# Fitting a helical minibinder to a phasin

One aspartate stands out on the phasin protein of *Paraburkholderia*: a negative charge set directly beside a run of aromatic side chains. It belongs to the largely helical, largely hydrophobic site targeted here by an 88-residue minibinder of two helices joined by a loop.

Target sequence: MANETTAPTMSLDVKEIVSQIDMAAGLFASAAQSFADLCAVFEAIRAAAPAGSLTARLAQLGINNCETGDSDFTEYSTDFSAYTESCSAALPNHSFRRLHSAEDSLQGGA

Starting binder: MEDEEIIELLEFLRDVLEFFIELAKERLANIVDDLEDVVDDDDDEEAEEVLEFIKEVAEFVYEKIEKETEKLKAKVEYNLDKYRARAE

Predicted starting complex, target first:
Amino acid sequence: MANETTAPTMSLDVKEIVSQIDMAAGLFASAAQSFADLCAVFEAIRAAAPAGSLTARLAQLGINNCETGDSDFTEYSTDFSAYTESCSAALPNHSFRRLHSAEDSLQGGA
Amino acid sequence: MEDEEIIELLEFLRDVLEFFIELAKERLANIVDDLEDVVDDDDDEEAEEVLEFIKEVAEFVYEKIEKETEKLKAKVEYNLDKYRARAE
């Protein structure tokens, strides 16, 4: 009885919340992909630029920044995917503690 | 789950989405600023053209992120209105 009720019959309210958290994870993943795509643009610029040129230096700087952006948003996406799993399995109020850490990092990055 | 708990989660999600837009803006601005610092040190026309191209791409990326995030934020706000009305 209990095992059967935990999988397919989440209330519509819980389904809506889980869906919106999952959509946020998707937005973070889309942002990570956008930085990966921008990184590929910089890689193409670096490949076309003479070694040691200012253009090659700009491209390398762009690659480094995009890899950081990709990493940051990938971590947010992973965290929100974990929150989606927690909400599907249990009450979600305790699963959101990690988001304070993300908010604190943003406050430090002015 | 109680309506008050749902409201608190939706308010938190709205706040996170607002932070996300600002974070994306900051990361893209930092890329542009770092490139501007390097270009300002030199009189290289090709590097200036690369900088202008990247500024256009960064603006496009930011606008896409902002637009998609505002869509989700609007859905969150609609649900907030719904659950707040139920709690009254």

All structures were computed rather than measured, and each outcome came from comparing predicted interfaces. Every candidate was made from, and judged against, the best design up to that point, called the template.

## Helix 1 and the aromatic surface

The first candidate carried F12->W in the binder's helix 1, and the modelled interface improved. The phenylalanine had rested against target F96 and L99. Tryptophan kept F96 and exchanged L99 for F80 and Y83, so its broader ring probably spanned this aromatic cluster more fully. The candidate became the template.

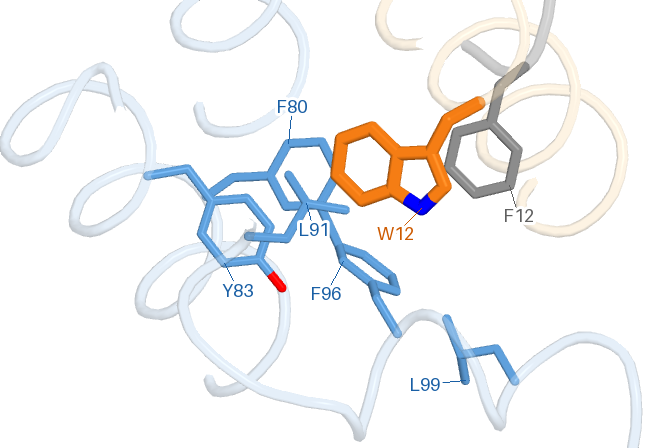
F12->W beside target F80, Y83, F96 and L99, with the old side chain in gray, the new one in orange and target residues in blue. The close-ups each come from a single predicted structure, whose polar contacts are dashed; only those that persist from model to model count as bonds in the text.

F20->Q in helix 1, together with E59->A in helix 2, was predicted to be beneficial. Binder F20 had lain against target L27, F28, A31 and F73. Glutamine gave up A31, kept the others and hydrogen-bonded to the backbone of L27, showing how a polar side chain can find a partner on a hydrophobic surface. Position 59 had no lasting target contact in either form. The glutamine is the likelier cause, but neither mutation was tested alone. Both were carried forward.

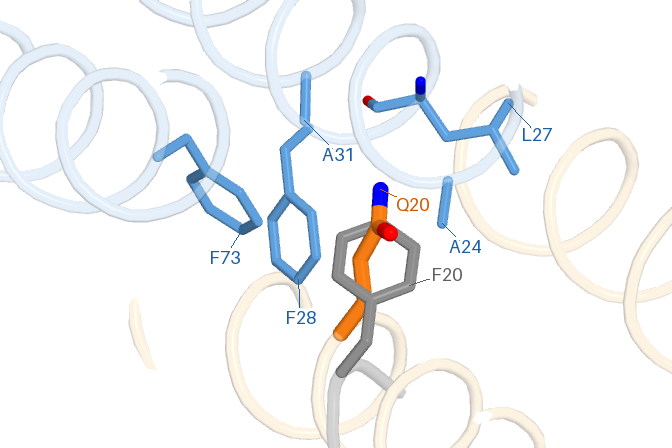
F20->Q with target L27, F28, A31 and F73.

Further along helix 1, R27->M underperformed in silico. The arginine had touched target F35 and G69 and formed a salt bridge with D72. Methionine kept these neighbors and added T68 and F73, but could not pair with the charge. The extra packing apparently did not repay the lost bridge.

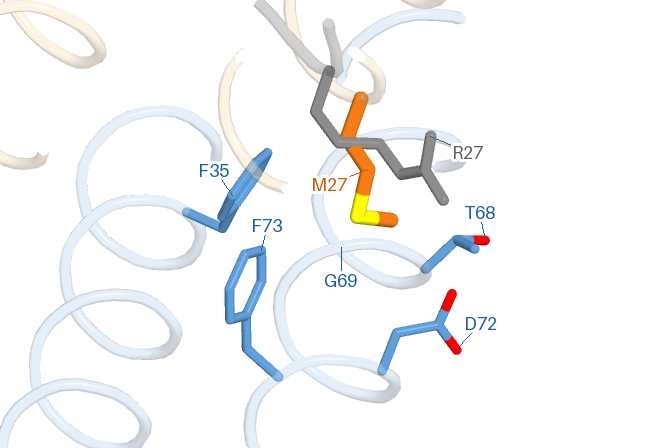
R27->M among target F35, T68, G69, D72 and F73.

## The margins and helix 2

Combining D15->G in helix 1 with E46->D in helix 2 was predicted to be neutral. Binder position 15 did not engage the target either way. E46 had leaned on target T55, which the shorter aspartate only grazed, suggesting that this contact mattered little. The template was retained.

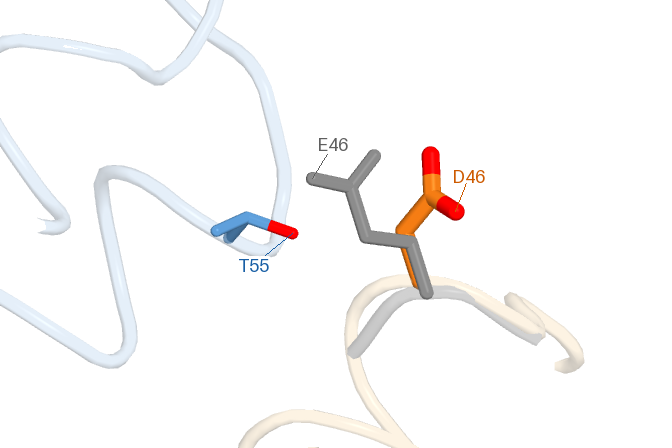
E46->D near target T55.

With E5->D in helix 1 and K64->R in helix 2, the modelled interface was essentially unchanged. Neither acid at position 5 held on to the target. The binder's lysine had brushed target S30 and S34, and arginine brushed only S34. Both swaps preserved charge at the periphery, and neither was kept.

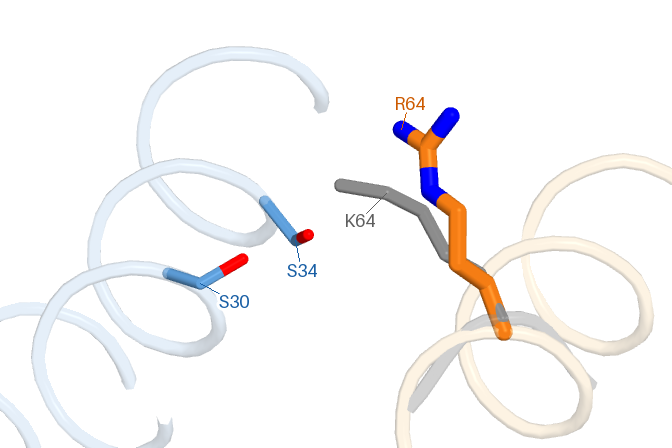
K64->R near target S30 and S34.

A47->Y, near the start of helix 2, was computed to be strongly unfavorable. Alanine had sat against target L54, and tyrosine reached both L54 and L58. However, binder D44 lost its contact with target L54, and binder V50 lost target I45. The large ring may have wedged apart surfaces that a methyl group allowed to meet.

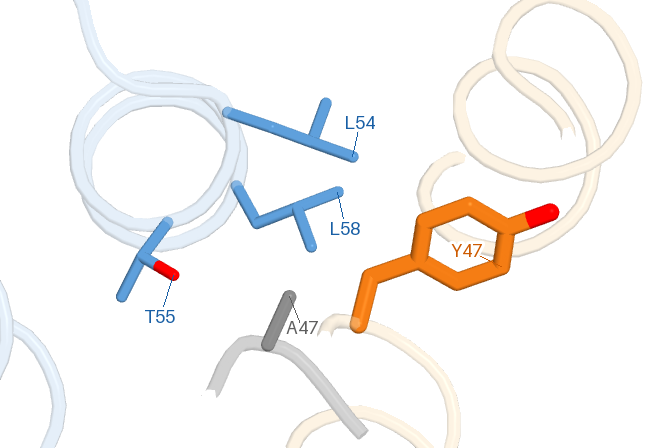
A47->Y with target L54, T55 and L58.

E5->D was tried again, now with K71->E in helix 2, and the candidate performed on a par with the template in silico. Neither position made a persistent target contact before or after, which may explain why even a charge reversal was tolerated. Binder K64 gained a hydrogen bond to target S30 without evident benefit, and the pair was set aside.

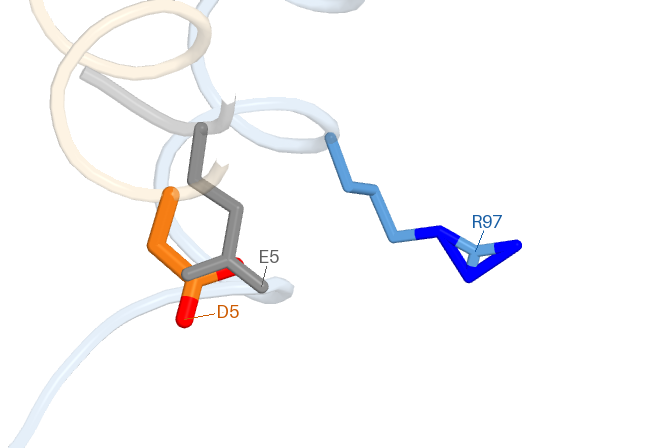
E5->D with target R97.

When F53->W was made in helix 2, the modelled interface deteriorated. Both rings lay against target V41, so the contacts do not explain the loss. Unlike at binder position 12, the larger ring found no additional partner.

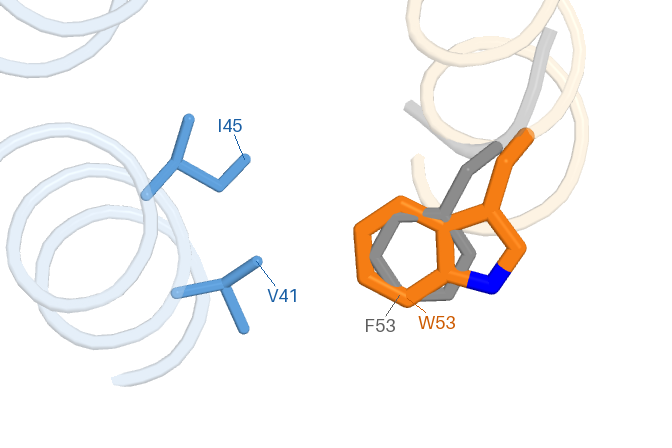
F53->W beside target V41 and I45.

The helix 2 mutation L72->A was computed to be neither favorable nor unfavorable. Leucine had covered target Q20, M23, A24 and L27, whereas alanine reached only M23. Binder L17 picked up target A24, perhaps compensating in part. A well-connected side chain can thus be dispensable, although the template kept its leucine.

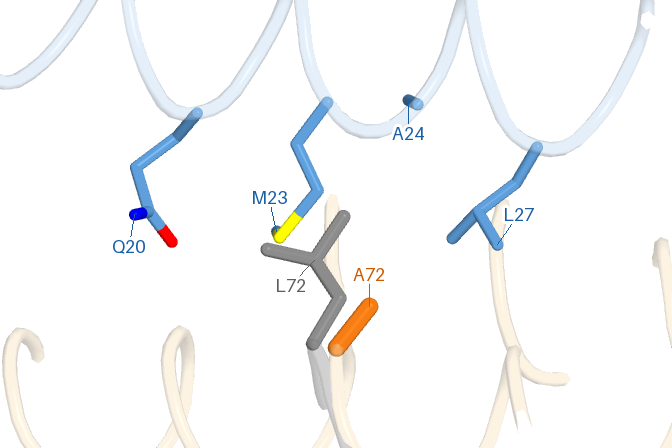
L72->A with target Q20, M23, A24 and L27.

## The middle of helix 1

L23->I was predicted to be deleterious. The binder's leucine had contacted target F73 and Y76. Isoleucine held only F73, and binder F19 also lost Y76. The two side chains are equally large, but isoleucine branches closer to the backbone, a shape that seemed to suit these rings less well.

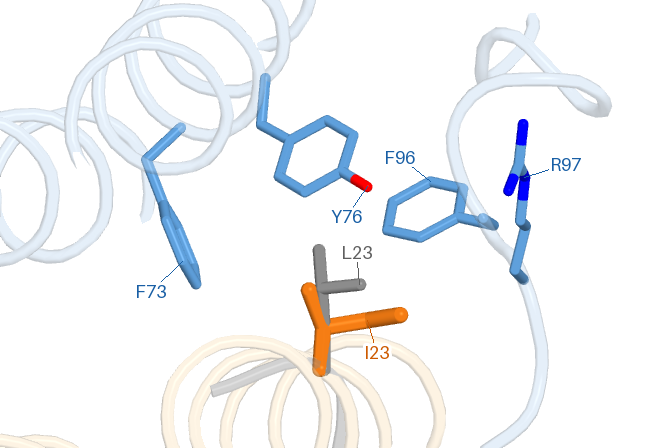
L23->I near target F73 and Y76, with the old binder laid onto the new pose.

Two turns along the helix, I31->Q underperformed by a wide margin in silico. Isoleucine had nestled against target F35, F42 and N65, and glutamine retained only N65. Binder Q20 also lost its hold on target L27, including the hydrogen bond. A polar amide was presumably a poor substitute for a hydrocarbon against the two phenylalanines.

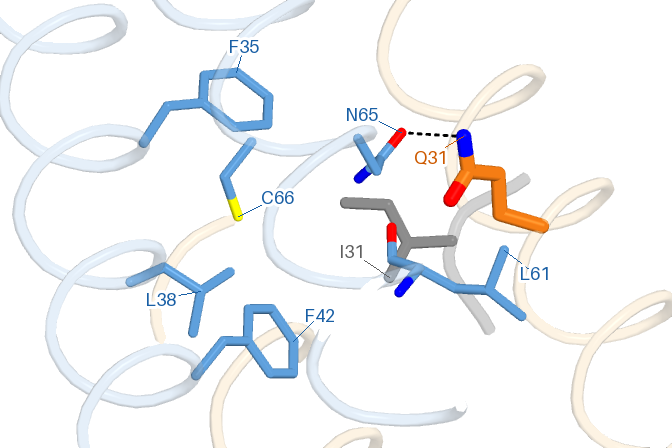
I31->Q with target F35, F42 and N65.

The candidate bearing L23->E was computed to be unfavorable. Glutamate hydrogen-bonded to target Y76, but it abandoned F73 and brought a negative charge close to D72. Binder F19 again lost target Y76, and binder Q20 traded its backbone hydrogen bond for one to that tyrosine. Repulsion and poorer coverage of the rings probably outweighed the new bonds.

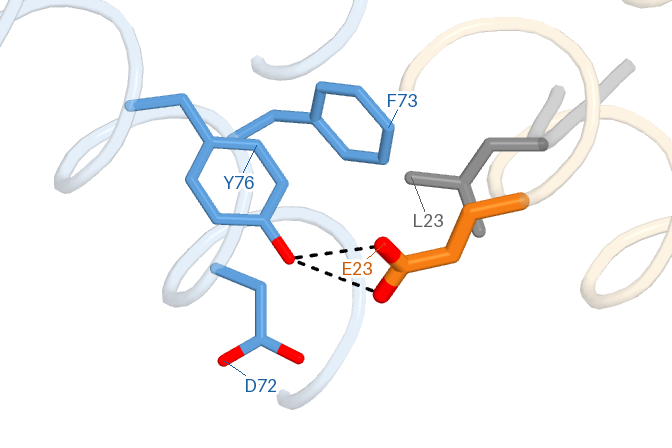
L23->E beside target D72, F73 and Y76.

## Helix 2 opposite target Q20

V76->Y made the modelled interface deteriorate sharply. The binder's valine had only skimmed target Q20, while tyrosine pressed against it and hydrogen-bonded to its backbone. Meanwhile, binder L13, V16 and F19 lost target Q20, F28 and Y76, respectively. The ring appeared to gain its own contacts by displacing helix 1.

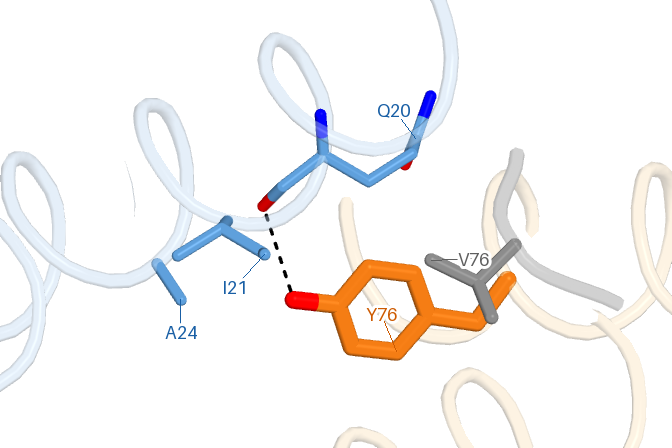
V76->Y with target Q20, I21 and A24.

Pairing E5->Q with V76->Y was predicted to be severely deleterious. Binder Q5 came just within reach of target N93, where the glutamate had had no regular partner. The new tyrosine again met target Q20, this time without the hydrogen bond, and binder L13 and F19 lost the same partners as before. Since V76->Y alone had a similar effect, it probably accounted for the decline.

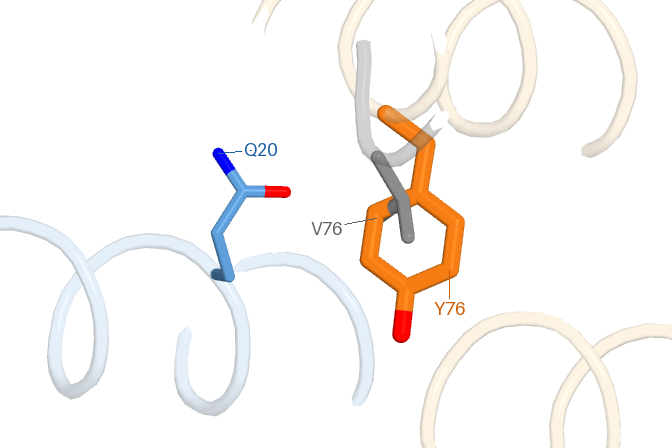
V76->Y against target Q20, in the candidate also carrying E5->Q.

## Helix 1 along the target's phenylalanines

A24->M underperformed the template in silico. The binder's alanine had made only glancing contact with target F35 and F73, whereas methionine settled against both and against A31. No contact was lost, so the cause is unclear, although the space may have been too tight for a long side chain.

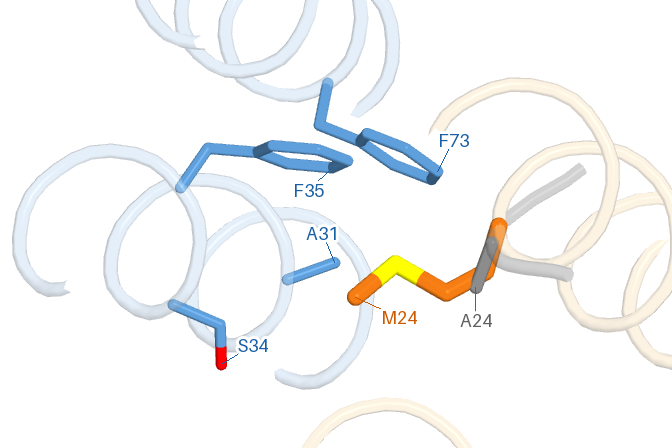
A24->M among target A31, F35 and F73.

L23->Y with A24->M was computed to be highly unfavorable. Methionine made the same contacts as before. Tyrosine kept the leucine's partners, target F73 and Y76, reached L106 and hydrogen-bonded to D72. Yet binder R27 lost its salt bridge to D72, and binder Q20 let go of target L27. The decline exceeded that with A24->M alone, suggesting that the tyrosine added a cost by disturbing these polar links.

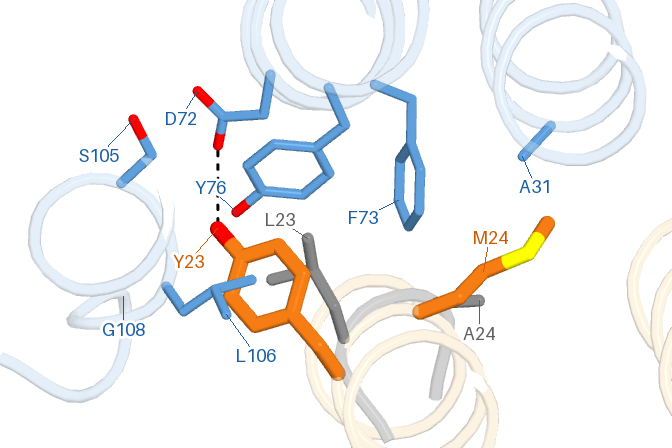
L23->Y and A24->M with target A31, D72, F73, Y76 and L106.

With L28->Y, the modelled interface deteriorated greatly. The binder's leucine had rested on target F35, but tyrosine found no stable partner on the target, and binder I31 lost target F42. Helix 2 gained contacts with target S34, I45 and T55, hinting that the binder had shifted to accommodate the ring.

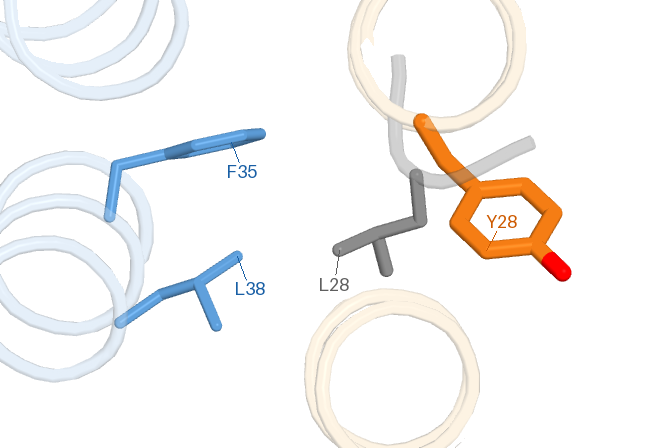
L28->Y near target F35 and L38.

V16->G outperformed the template in silico. The binder's valine had contacted target F28 and F80, which glycine scarcely reached. Around it, binder L9 gained target Y83, binder W12 gained target I21, and binder L17 gained target A24. Glycine usually destabilizes a helix, but here removing the side chain may have let helix 1 settle closer. This candidate became the template.

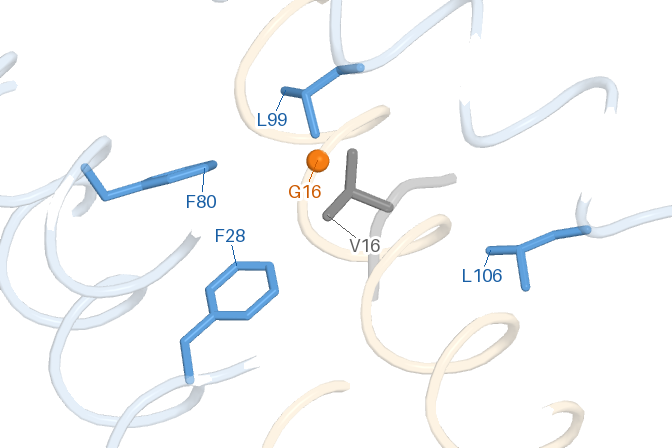
V16->G with target F28, F80, L99 and L106.

## The C-terminal end of helix 2

K82->N was predicted to be neutral. The binder's lysine had formed a salt bridge with target E16 in the starting design, but it no longer engaged the target in this template, and neither did asparagine. There was apparently little to lose, and the template stood.

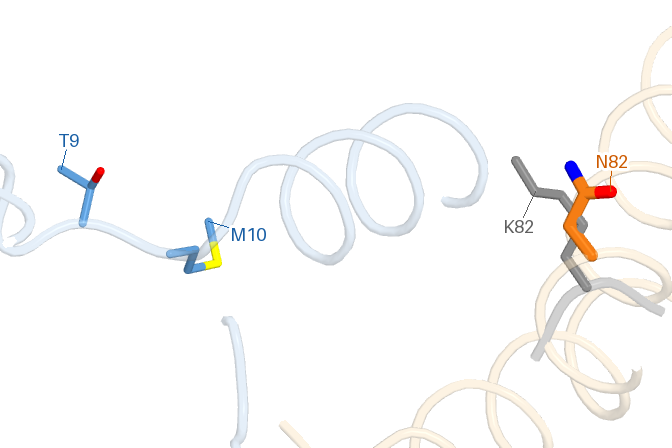
K82->N with target T9 and M10.

## What this target wants from a binder

The best design carried F12->W, V16->G, F20->Q and E59->A. It far outperformed the starting design in silico and its interface was predicted with confidence, though whether it really binds is unknown.

Final binder: MEDEEIIELLEWLRDGLEFQIELAKERLANIVDDLEDVVDDDDDEEAEEVLEFIKEVAAFVYEKIEKETEKLKAKVEYNLDKYRARAE

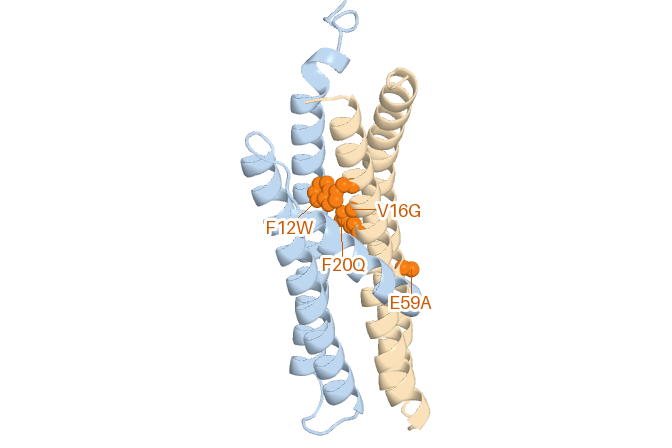
The final complex, with the target in pale blue, the binder in pale orange and side chains that differ from the start as orange spheres.

The predictions favored an interface carried mainly by binder helix 1. They preferred tryptophan at position 12 for the target's F80, Y83 and F96, with glycine a turn away at 16. Glutamine at 20 bonded to the backbone of target L27, although its benefit was seen only alongside E59->A. Leucine at 23 suited target F73 and Y76 better than any replacement tried, and arginine at 27 supplied a countercharge for target D72. Aliphatic side chains were favored at binder L28 and I31, facing the target's F35 and F42.

The predictions disfavored added bulk at binder A24, L28, A47, F53 and V76, an acid near target D72, and a polar residue at binder position 31. They were largely indifferent to the changes tried at binder positions 5, 15, 46, 64, 71, 72 and 82. Overall, they favored side chains that fit without dislodging their neighbors, since new contacts, even hydrogen bonds, often came at the expense of existing ones.